# Side-chain swaps in a minibinder against a Cuniculiplasma PadR-domain protein

The target is the transcription regulator PadR N-terminal domain-containing protein from Cuniculiplasma.

Target sequence: MMGNMFGKRRDLRFTILAVLRSGPKNGAEIMDSVEKMTFGMWRPSPGSLYPMLQKMVDENMIKKEPSGAYSLTQESDSWFGMGHMHNPFSGNSPRNYDEAVDEINGLVNFLEDIKANGSTKLKENKEVLDKIADRIRKLTSD

Starting minibinder sequence: VKLSRREKKRRLREAARAGERRLRAAGGPSEDELFAALYNNLPAAVRAFERVLDGESVSVLNLSPEQQFAADVFFIIVFRAMESD

In silico complex, binder last:
Amino acid sequence: MMGNMFGKRRDLRFTILAVLRSGPKNGAEIMDSVEKMTFGMWRPSPGSLYPMLQKMVDENMIKKEPSGAYSLTQESDSWFGMGHMHNPFSGNSPRNYDEAVDEINGLVNFLEDIKANGSTKLKENKEVLDKIADRIRKLTSD
Amino acid sequence: VKLSRREKKRRLREAARAGERRLRAAGGPSEDELFAALYNNLPAAVRAFERVLDGESVSVLNLSPEQQFAADVFFIIVFRAMESD
């Protein structure tokens, strides 16, 4: 019984939804909240969290506000409250180019969030980030 | 500071295993019902989690049935996340 509930991705999705019940949060704030609630025992990595957030936005379980915060949609609230609209736990592992693009976009969202939170990490890594941007641009050029 | 990280992990594992047994014995709240319990009772689950990490027995937490389900789900989720690290 318990074994069929359970994958790391489903646990993370549930945790995100539960954390967002108290209000909108950006991804860094979600990681901080999980770490705080678990007294340091668990802090989701950006590499797992941000791609999951992007998938959940694409699935309409959460929405990204103009502020950069994520919030619950009416669909996800209805699922917990009224029970039978849609199972939000149907997500899969990335298997193709579209999913790789989503993962890249999610990691860029993470970098935007740490900048918005006052981090200087982006400036400290400017040269590396510029090179990455050039490499990405080159993927679509002839 | 009372417990090492290793001892906290041991206590969490014991609480997660006890939670699995309770959920199994309850005869099958659905997956949706279990996660709704967590969604609706997150503060209570967090307080229970803290008390277990501070060395209190799960049996003396004095939780309502719904709060106990929420705590059990939370213990299980966090323990599995730690095992994946």

All structures and binding outcomes described here are computed predictions, with no affinity measurements behind them.

## 1. F35Y and F74L

The first design applies F35Y and F74L to the starting binder and ranks about level with it. F35, on binder helix 2, contacts target F14; tyrosine also reaches target F6 and R10 and hydrogen-bonds to target D11. On helix 3, F74 rests against target M37 and T38, whereas leucine only grazes M37. A gain at one site may offset a loss at the other. The starting binder remains the parent, the best design so far, on which new swaps are made.

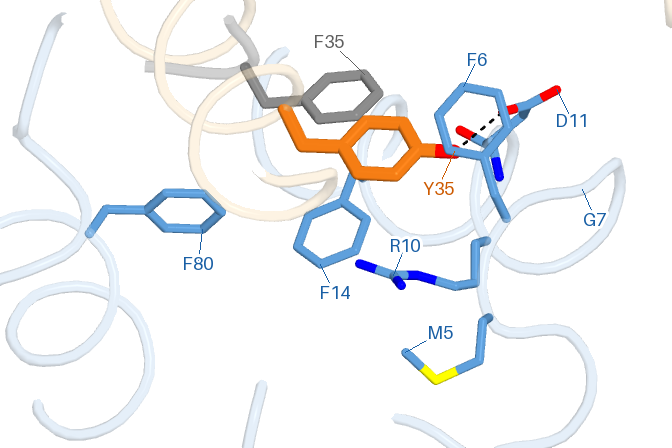
Binder swap F35Y is shown with the old side chain in gray, the new one in orange, and target residues including F6, R10, D11 and F14 in blue. Each close-up shows one of several predicted models, with close polar atoms joined by dashes; the text counts only contacts that most of the models share.

## 2. E31L, F35W, Y39M and L53E

With E31L, F35W, Y39M and L53E, the design ranks far worse than the parent. It cannot be placed reliably on the target, so only the old contacts offer clues. Leucine cannot reproduce the salt bridge from binder E31 to target R10, and methionine lacks the hydroxyl with which binder Y39 can bond to target D77. F35W adds bulk beside target F14, and L53E puts a charge against target F39. Any of these could contribute.

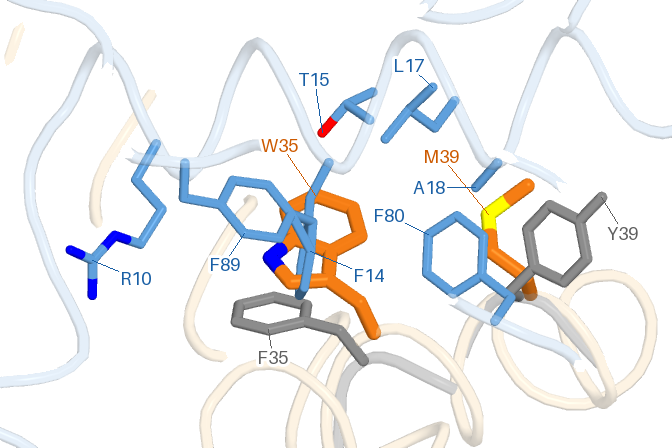
Binder swaps Y39M and F35W are overlaid on the parent's pose near target F14, L17, A18 and F80.

## 3. E31Y, F49D, A81V and M82F

The combination of E31Y, F49D, A81V and M82F is predicted to be severely damaging. No dependable binding arrangement emerges. In the parent, F49 lies against target T38, F39 and M41, a largely nonpolar patch where burying aspartate would probably be costly. E31Y removes the charge that pairs with target R10, while A81V and M82F add bulk beside target W42 and M41, respectively. Their separate effects are unknown.

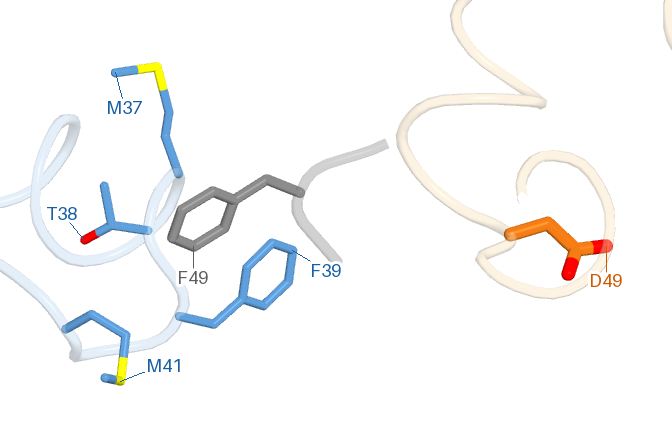
Binder swap F49D is placed on the parent's pose beside target M37, T38, F39 and M41.

## 4. L34F and R80K

Swapping in L34F and R80K sharply decreases predicted affinity. Binder position 34 trades contact with target M5 for F6. At binder position 80, lysine keeps arginine's salt bridge to target D11 but leaves target F6 and hydrogen-bonds to the backbone of target G3. Binder R5 also loses its bond to the backbone of target M41. Preserving the salt bridge is not enough here, although the contacts do not clearly explain so large a drop.

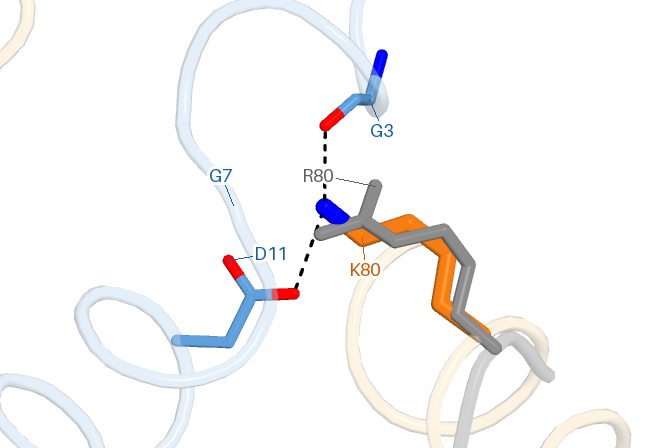
Binder swap R80K appears with target G3, G7 and D11, with the parent superimposed on the new pose.

## 5. E20S and A81M

E20S and A81M together are predicted to be tolerated, with essentially no change in rank. Methionine keeps binder A81's contact with target W42 and extends to target K8 and D11. Serine retains little of binder E20's contact with target M2, which binder L23 also leaves. These changes may cancel, or neither may matter much. The parent is retained.

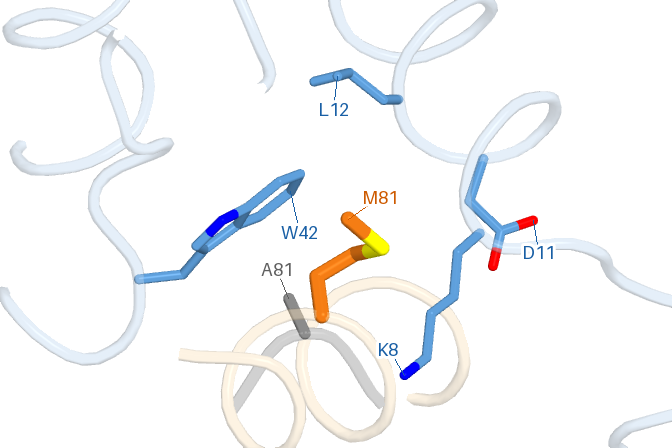
Binder swap A81M is shown among target K8, D11, L12 and W42.

## 6. R5E, E50L, L53S and F74Q

The design carrying R5E, E50L, L53S and F74Q comes out far behind in the prediction. Its position on the target is uncertain. The parent's R5, on helix 1, hydrogen-bonds to the backbone of target G40 and M41, a donor role that glutamate cannot fill. Binder E50 and L53 touch target F39, and binder F74 covers target M37 and T38. Making both 53 and 74 polar plausibly erodes this hydrophobic contact.

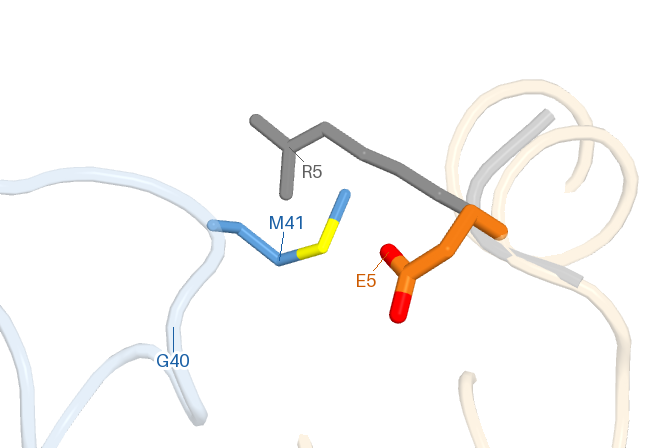
Binder swap R5E is overlaid on the parent's pose next to target G40 and M41.

## 7. D54E and M82A

With D54E and M82A, predicted affinity increases. Binder position 54, on helix 2, has no persistent target contact with either side chain. M82, on binder helix 3, presses against target M41, which alanine only skims. Meanwhile, binder K9 gains contact with target M41, and binder K8 bonds to the backbone of target F39. The smaller residue may let helix 1 settle against this target loop, though neither swap is tested alone. Both are carried forward in the new parent.

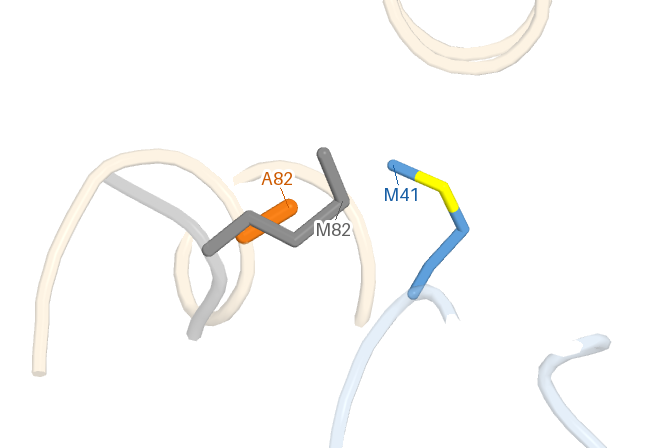
Binder swap M82A is shown beside target M41.

## 8. A36W, V46T, R80S and D85E

Adding A36W, V46T, R80S and D85E gives a design that ranks worse. Serine at binder position 80 hydrogen-bonds to target N4 but gives up arginine's salt bridge to target D11 and its bond to the backbone of target F6. V46T keeps contact with target M37 and loses F39. A36W leaves target M85 and only brushes target F80, while D85E makes faint new contact with target W42 and R43. The losses probably outweigh these additions, and the swaps are dropped.

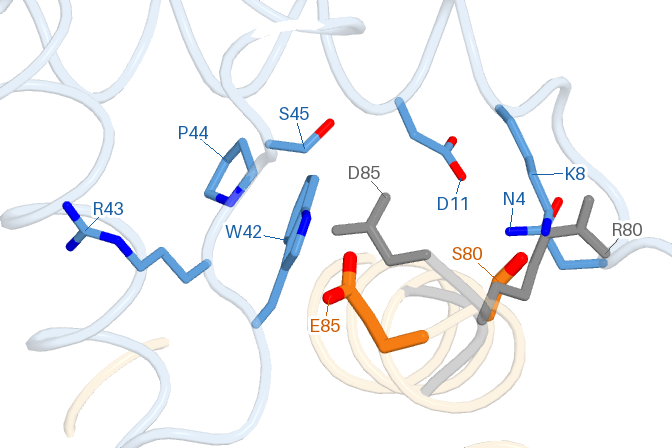
Binder swaps R80S and D85E appear with target residues including N4, D11, W42 and R43.

## 9. R5A, A26V, E50S and I76V

R5A, A26V, E50S and I76V leave the design behind the parent in the prediction. Alanine loses binder R5's bond to the backbone of target G40 and its contact with target M41, and binder K8 no longer bonds to target F39. E50S and I76V preserve contact with target F39 and F6, respectively, while A26V gives up only a marginal touch on target F89. A looser hold on the target's F39–M41 loop is one possible cause.

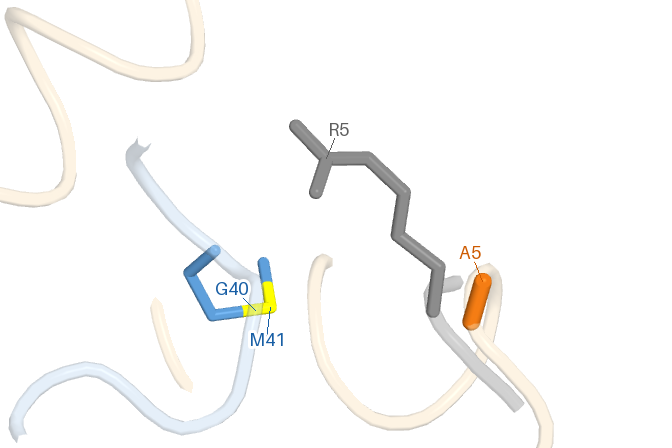
Binder swap R5A is shown next to target G40 and M41.

## 10. R5V, E31K, E33K and L53Y

Predicted affinity decreases steeply with R5V, E31K, E33K and L53Y. E31K replaces the salt bridge to target R10 with a close approach of positive charges, which is likely repulsive. E33K loses contact with target P88. Tyrosine at binder position 53 still meets target F39, but R5V breaks contact with target G40 and M41, and binder K8 disengages from the same loop. Both the charge reversal and the loop losses may contribute.

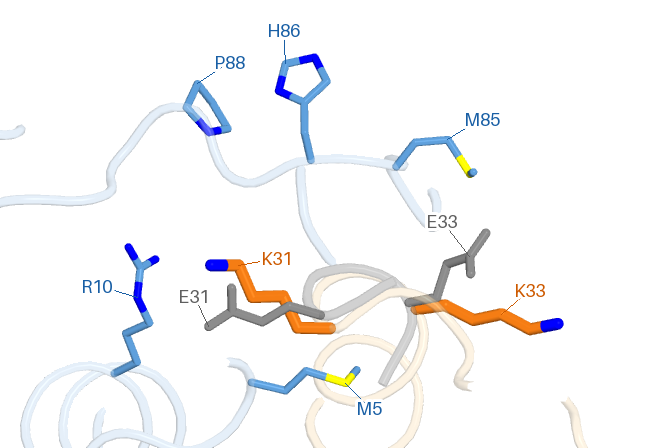
Binder swaps E31K and E33K are drawn with target M5, R10, M85, H86 and P88.

## 11. L42W and I77V

The pair L42W and I77V is predicted to be strongly damaging. L42, on binder helix 2, sits against target A18 and M37; tryptophan keeps these neighbors and adds target F14. I77V retains target D11 and W42 but loses F6. Elsewhere, hydrogen bonds from binder K8 to target F39 and from binder Y39 to target D77 disappear. The large indole may shift the binder enough to disturb distant contacts, although the shorter valine could share the responsibility.

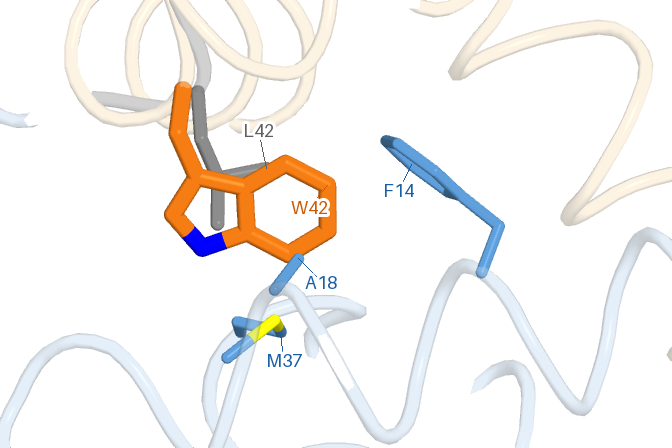
Binder swap L42W appears with target F14, A18 and M37, with the parent superimposed on the new pose.

## 12. R5V, K8E, P29A and A81F

A design with R5V, K8E, P29A and A81F ranks far worse. The helix 1 swaps remove the bonds from binder R5 and K8 to the backbone of target G40 and F39, respectively, and leave little of their contact with target M41. Binder position 29 is peripheral in both forms. A81F extends from target W42 to target K8 and D11, as the tolerated methionine does in design 5. This casts suspicion on helix 1, though a rigid ring at 81 may also fit less easily.

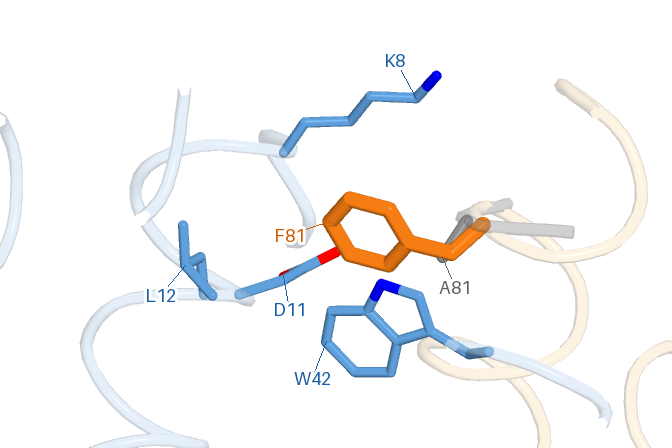
Binder swap A81F is shown among target K8, D11, L12 and W42.

## 13. R24W, V46I, I76L and S84Y

Together, R24W, V46I, I76L and S84Y decrease predicted affinity. Local contacts change little: binder position 24 still grazes target M2, 46 meets target M37 and F39, and 76 meets target F6. S84Y makes fuller contact with target K8. Elsewhere, binder R5 slips off target M41, binder K8 loses its bond to target F39, and binder Y39 leaves target L17. Altered side-chain shapes may displace the binder, but no single cause stands out.

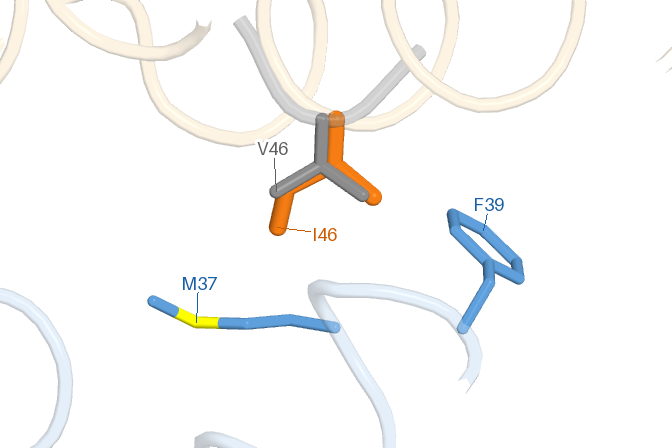
Binder swap V46I is shown beside target M37 and F39.

## 14. K9L, F49L, S84N and D85Q

The design with K9L, F49L, S84N and D85Q comes out ahead in the prediction. At the binder's C terminus, D85 has no lasting contact, whereas glutamine lies against target W42 and hydrogen-bonds to the backbone of target R43. K9L gives target M41 a nonpolar neighbor in place of a charged one. F49L keeps target T38 and F39 while releasing M41, and S84N loses a faint contact with target K8.

The terminal bond and the hydrophobic match are plausible sources of the gain. Binder K8's bond to target F39 is lost here too, so that bond appears dispensable. All four swaps enter the new parent.

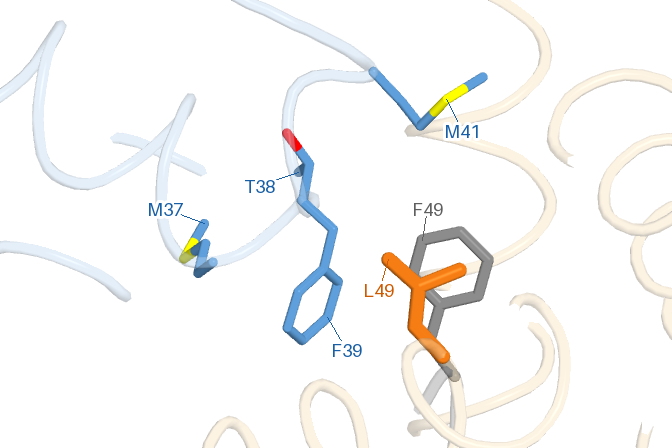
Binder swap F49L is drawn with target M37, T38, F39 and M41.

## 15. E31D and F35L

E31D with F35L leaves predicted affinity about unchanged. Aspartate preserves binder E31's salt bridge to target R10 and also touches target F14, suggesting that either acidic side chain can serve. Leucine keeps binder F35's contacts with target F14 and L17 and adds target F80 and M85. The wider contact brings no clear net benefit, and the parent stands.

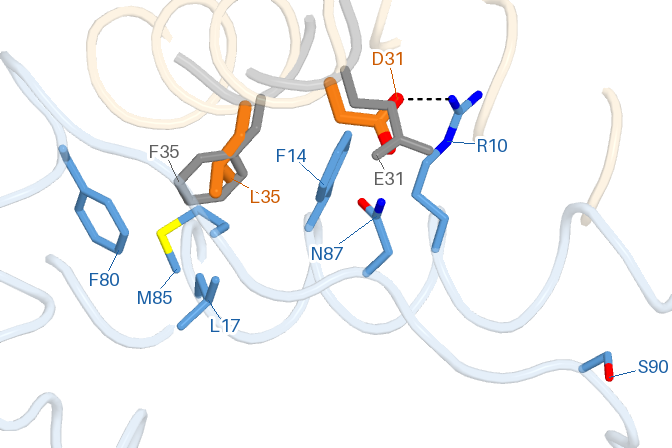
Binder swaps F35L and E31D appear with target residues including R10, F14, L17 and F80.

## 16. K8R and E50K

With K8R and E50K, the design ranks alongside the parent. Arginine keeps binder K8's contact with target M41 and restores the bond to the backbone of target F39. Binder position 50 touches target F39 with either charge, perhaps because the contact uses the side chain's carbon stem. The parent is unchanged.

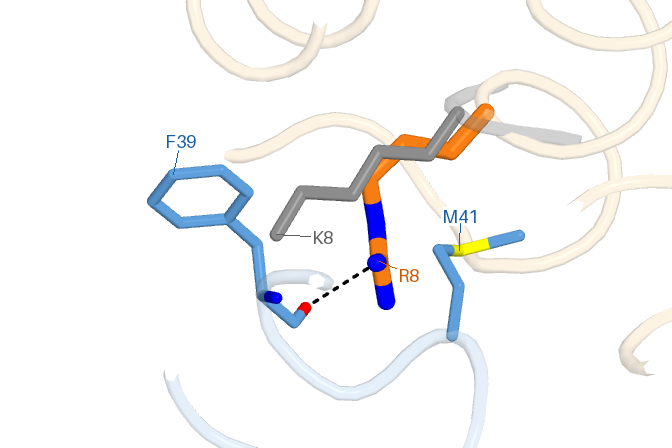
Binder swap K8R is shown next to target F39 and M41.

## 17. V46H, L49F, I76T and R80E

V46H, L49F, I76T and R80E put the design far behind in the prediction. R80E turns the salt bridge with target D11 into a close pairing of negative charges, a likely penalty. V46H adds a bond to the backbone of target M37 but brings a larger, polar ring against target M37 and F39. L49F keeps the same partners, and I76T adds target M5 to F6. Binder N40 also loses its bond to target R21, so the disturbance extends beyond the swapped sites.

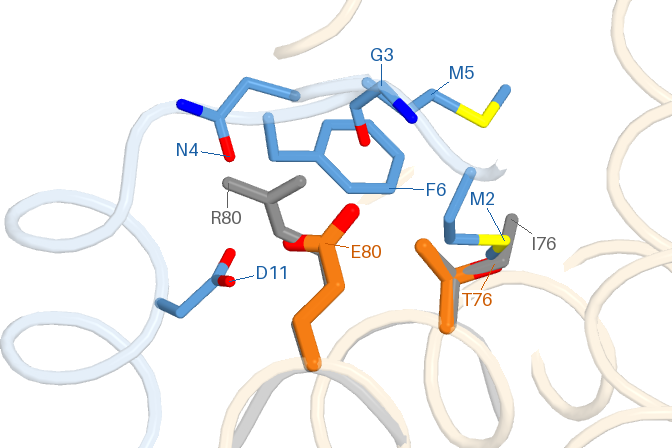
Binder swaps R80E and I76T appear near target M5, F6 and D11, with the parent superimposed on the new pose.

## 18. R5M, K8G, L53Q and F74Y

The set R5M, K8G, L53Q and F74Y is predicted to be highly damaging. The complex is too uncertain for new contacts to be assigned. In this parent, R5 only skims target G40 and M41, while binder K8 rests on M41. Glycine removes that side chain and may destabilize helix 1. L53Q and F74Y bring polar groups to sites facing target F39 and M37, echoing design 6, although neither design isolates them.

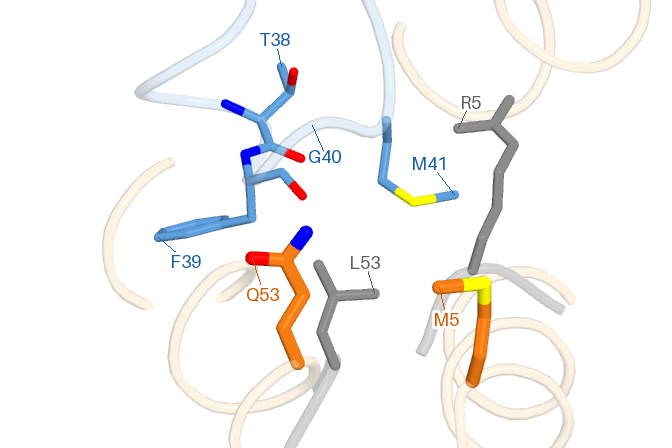
Binder swaps L53Q and R5M are overlaid on the parent's pose beside target T38, F39, G40 and M41.

## 19. F35L, Y39V, E50K and V73T

Combining F35L, Y39V, E50K and V73T is predicted to be advantageous. Leucine at binder position 35 retains target F14 and L17 and adds target W79 and F80. Valine at 39 keeps target L17, A18, R21 and F80, although contact with target L72 and the binder's backbone bond to R21 are lost. V73T trades a glancing contact with target F6 for a fuller one with F14, and E50K stays against target F39.

Binder L38 gains contact with target A18, suggesting that smaller side chains let helix 2 sit more snugly. F35L and E50K each occur in earlier neutral designs, so the gain may depend on Y39V, V73T or the combination. All four swaps are kept.

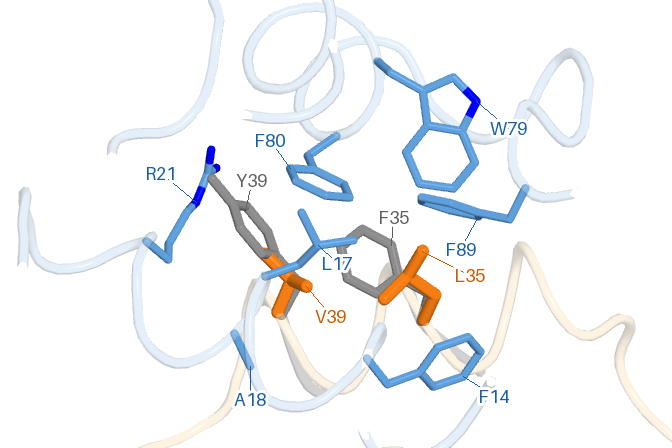
Binder swaps Y39V and F35L are drawn with target residues including F14, L17, A18, R21, W79 and F80.

## The resulting binder

Design 19 is the best overall and ranks far better than the starting binder, with a confidently predicted interface. It carries K9L, F35L, Y39V, F49L, E50K, D54E, V73T, M82A, S84N and D85Q.

Final sequence: VKLSRREKLRRLREAARAGERRLRAAGGPSEDELLAALVNNLPAAVRALKRVLEGESVSVLNLSPEQQFAADTFFIIVFRAAENQ

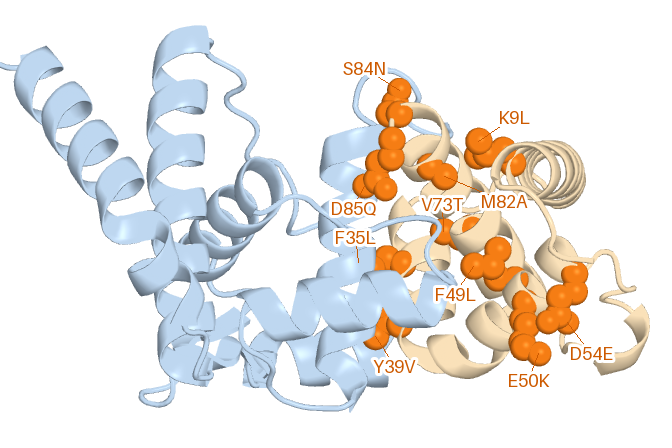
The whole final complex shows the target in pale blue and the binder in pale orange, with side chains that differ from the start as orange spheres.

## What this target wants from a binder

Because every design combines swaps, preferences at individual positions are inferences. The predictions favor a nonpolar face of moderately sized side chains along binder helix 2. Its L35, L38, V39 and L42 cover target F14, L17, A18 and F80, while binder V46, L49 and L53, with F74 and V78 from helix 3, cover target M37, T38 and F39. Binder I77 and A81 meet target W42.

Beside this face, the predictions favor complementary charges: an acid at binder position 31 for target R10, and arginine at 80 for target D11. Binder N40 supplies a hydrogen bond to target R21. Around the target's F39–R43 loop, the favored binder has basic residues at 5 and 8, leucine at 9, a small residue at 82 and glutamine at 85. Binder position 50 accepts either charge.

The predictions disfavor designs that reverse the charge at binder position 31 or 80, replace R5, put polar groups at 46, 49, 53 or 74, or add a bulky ring at 42. Extra contacts alone do not reliably raise predicted affinity, and the designs that come out ahead each make at least one large interface side chain smaller while keeping the hydrophobic face and its flanking salt bridges.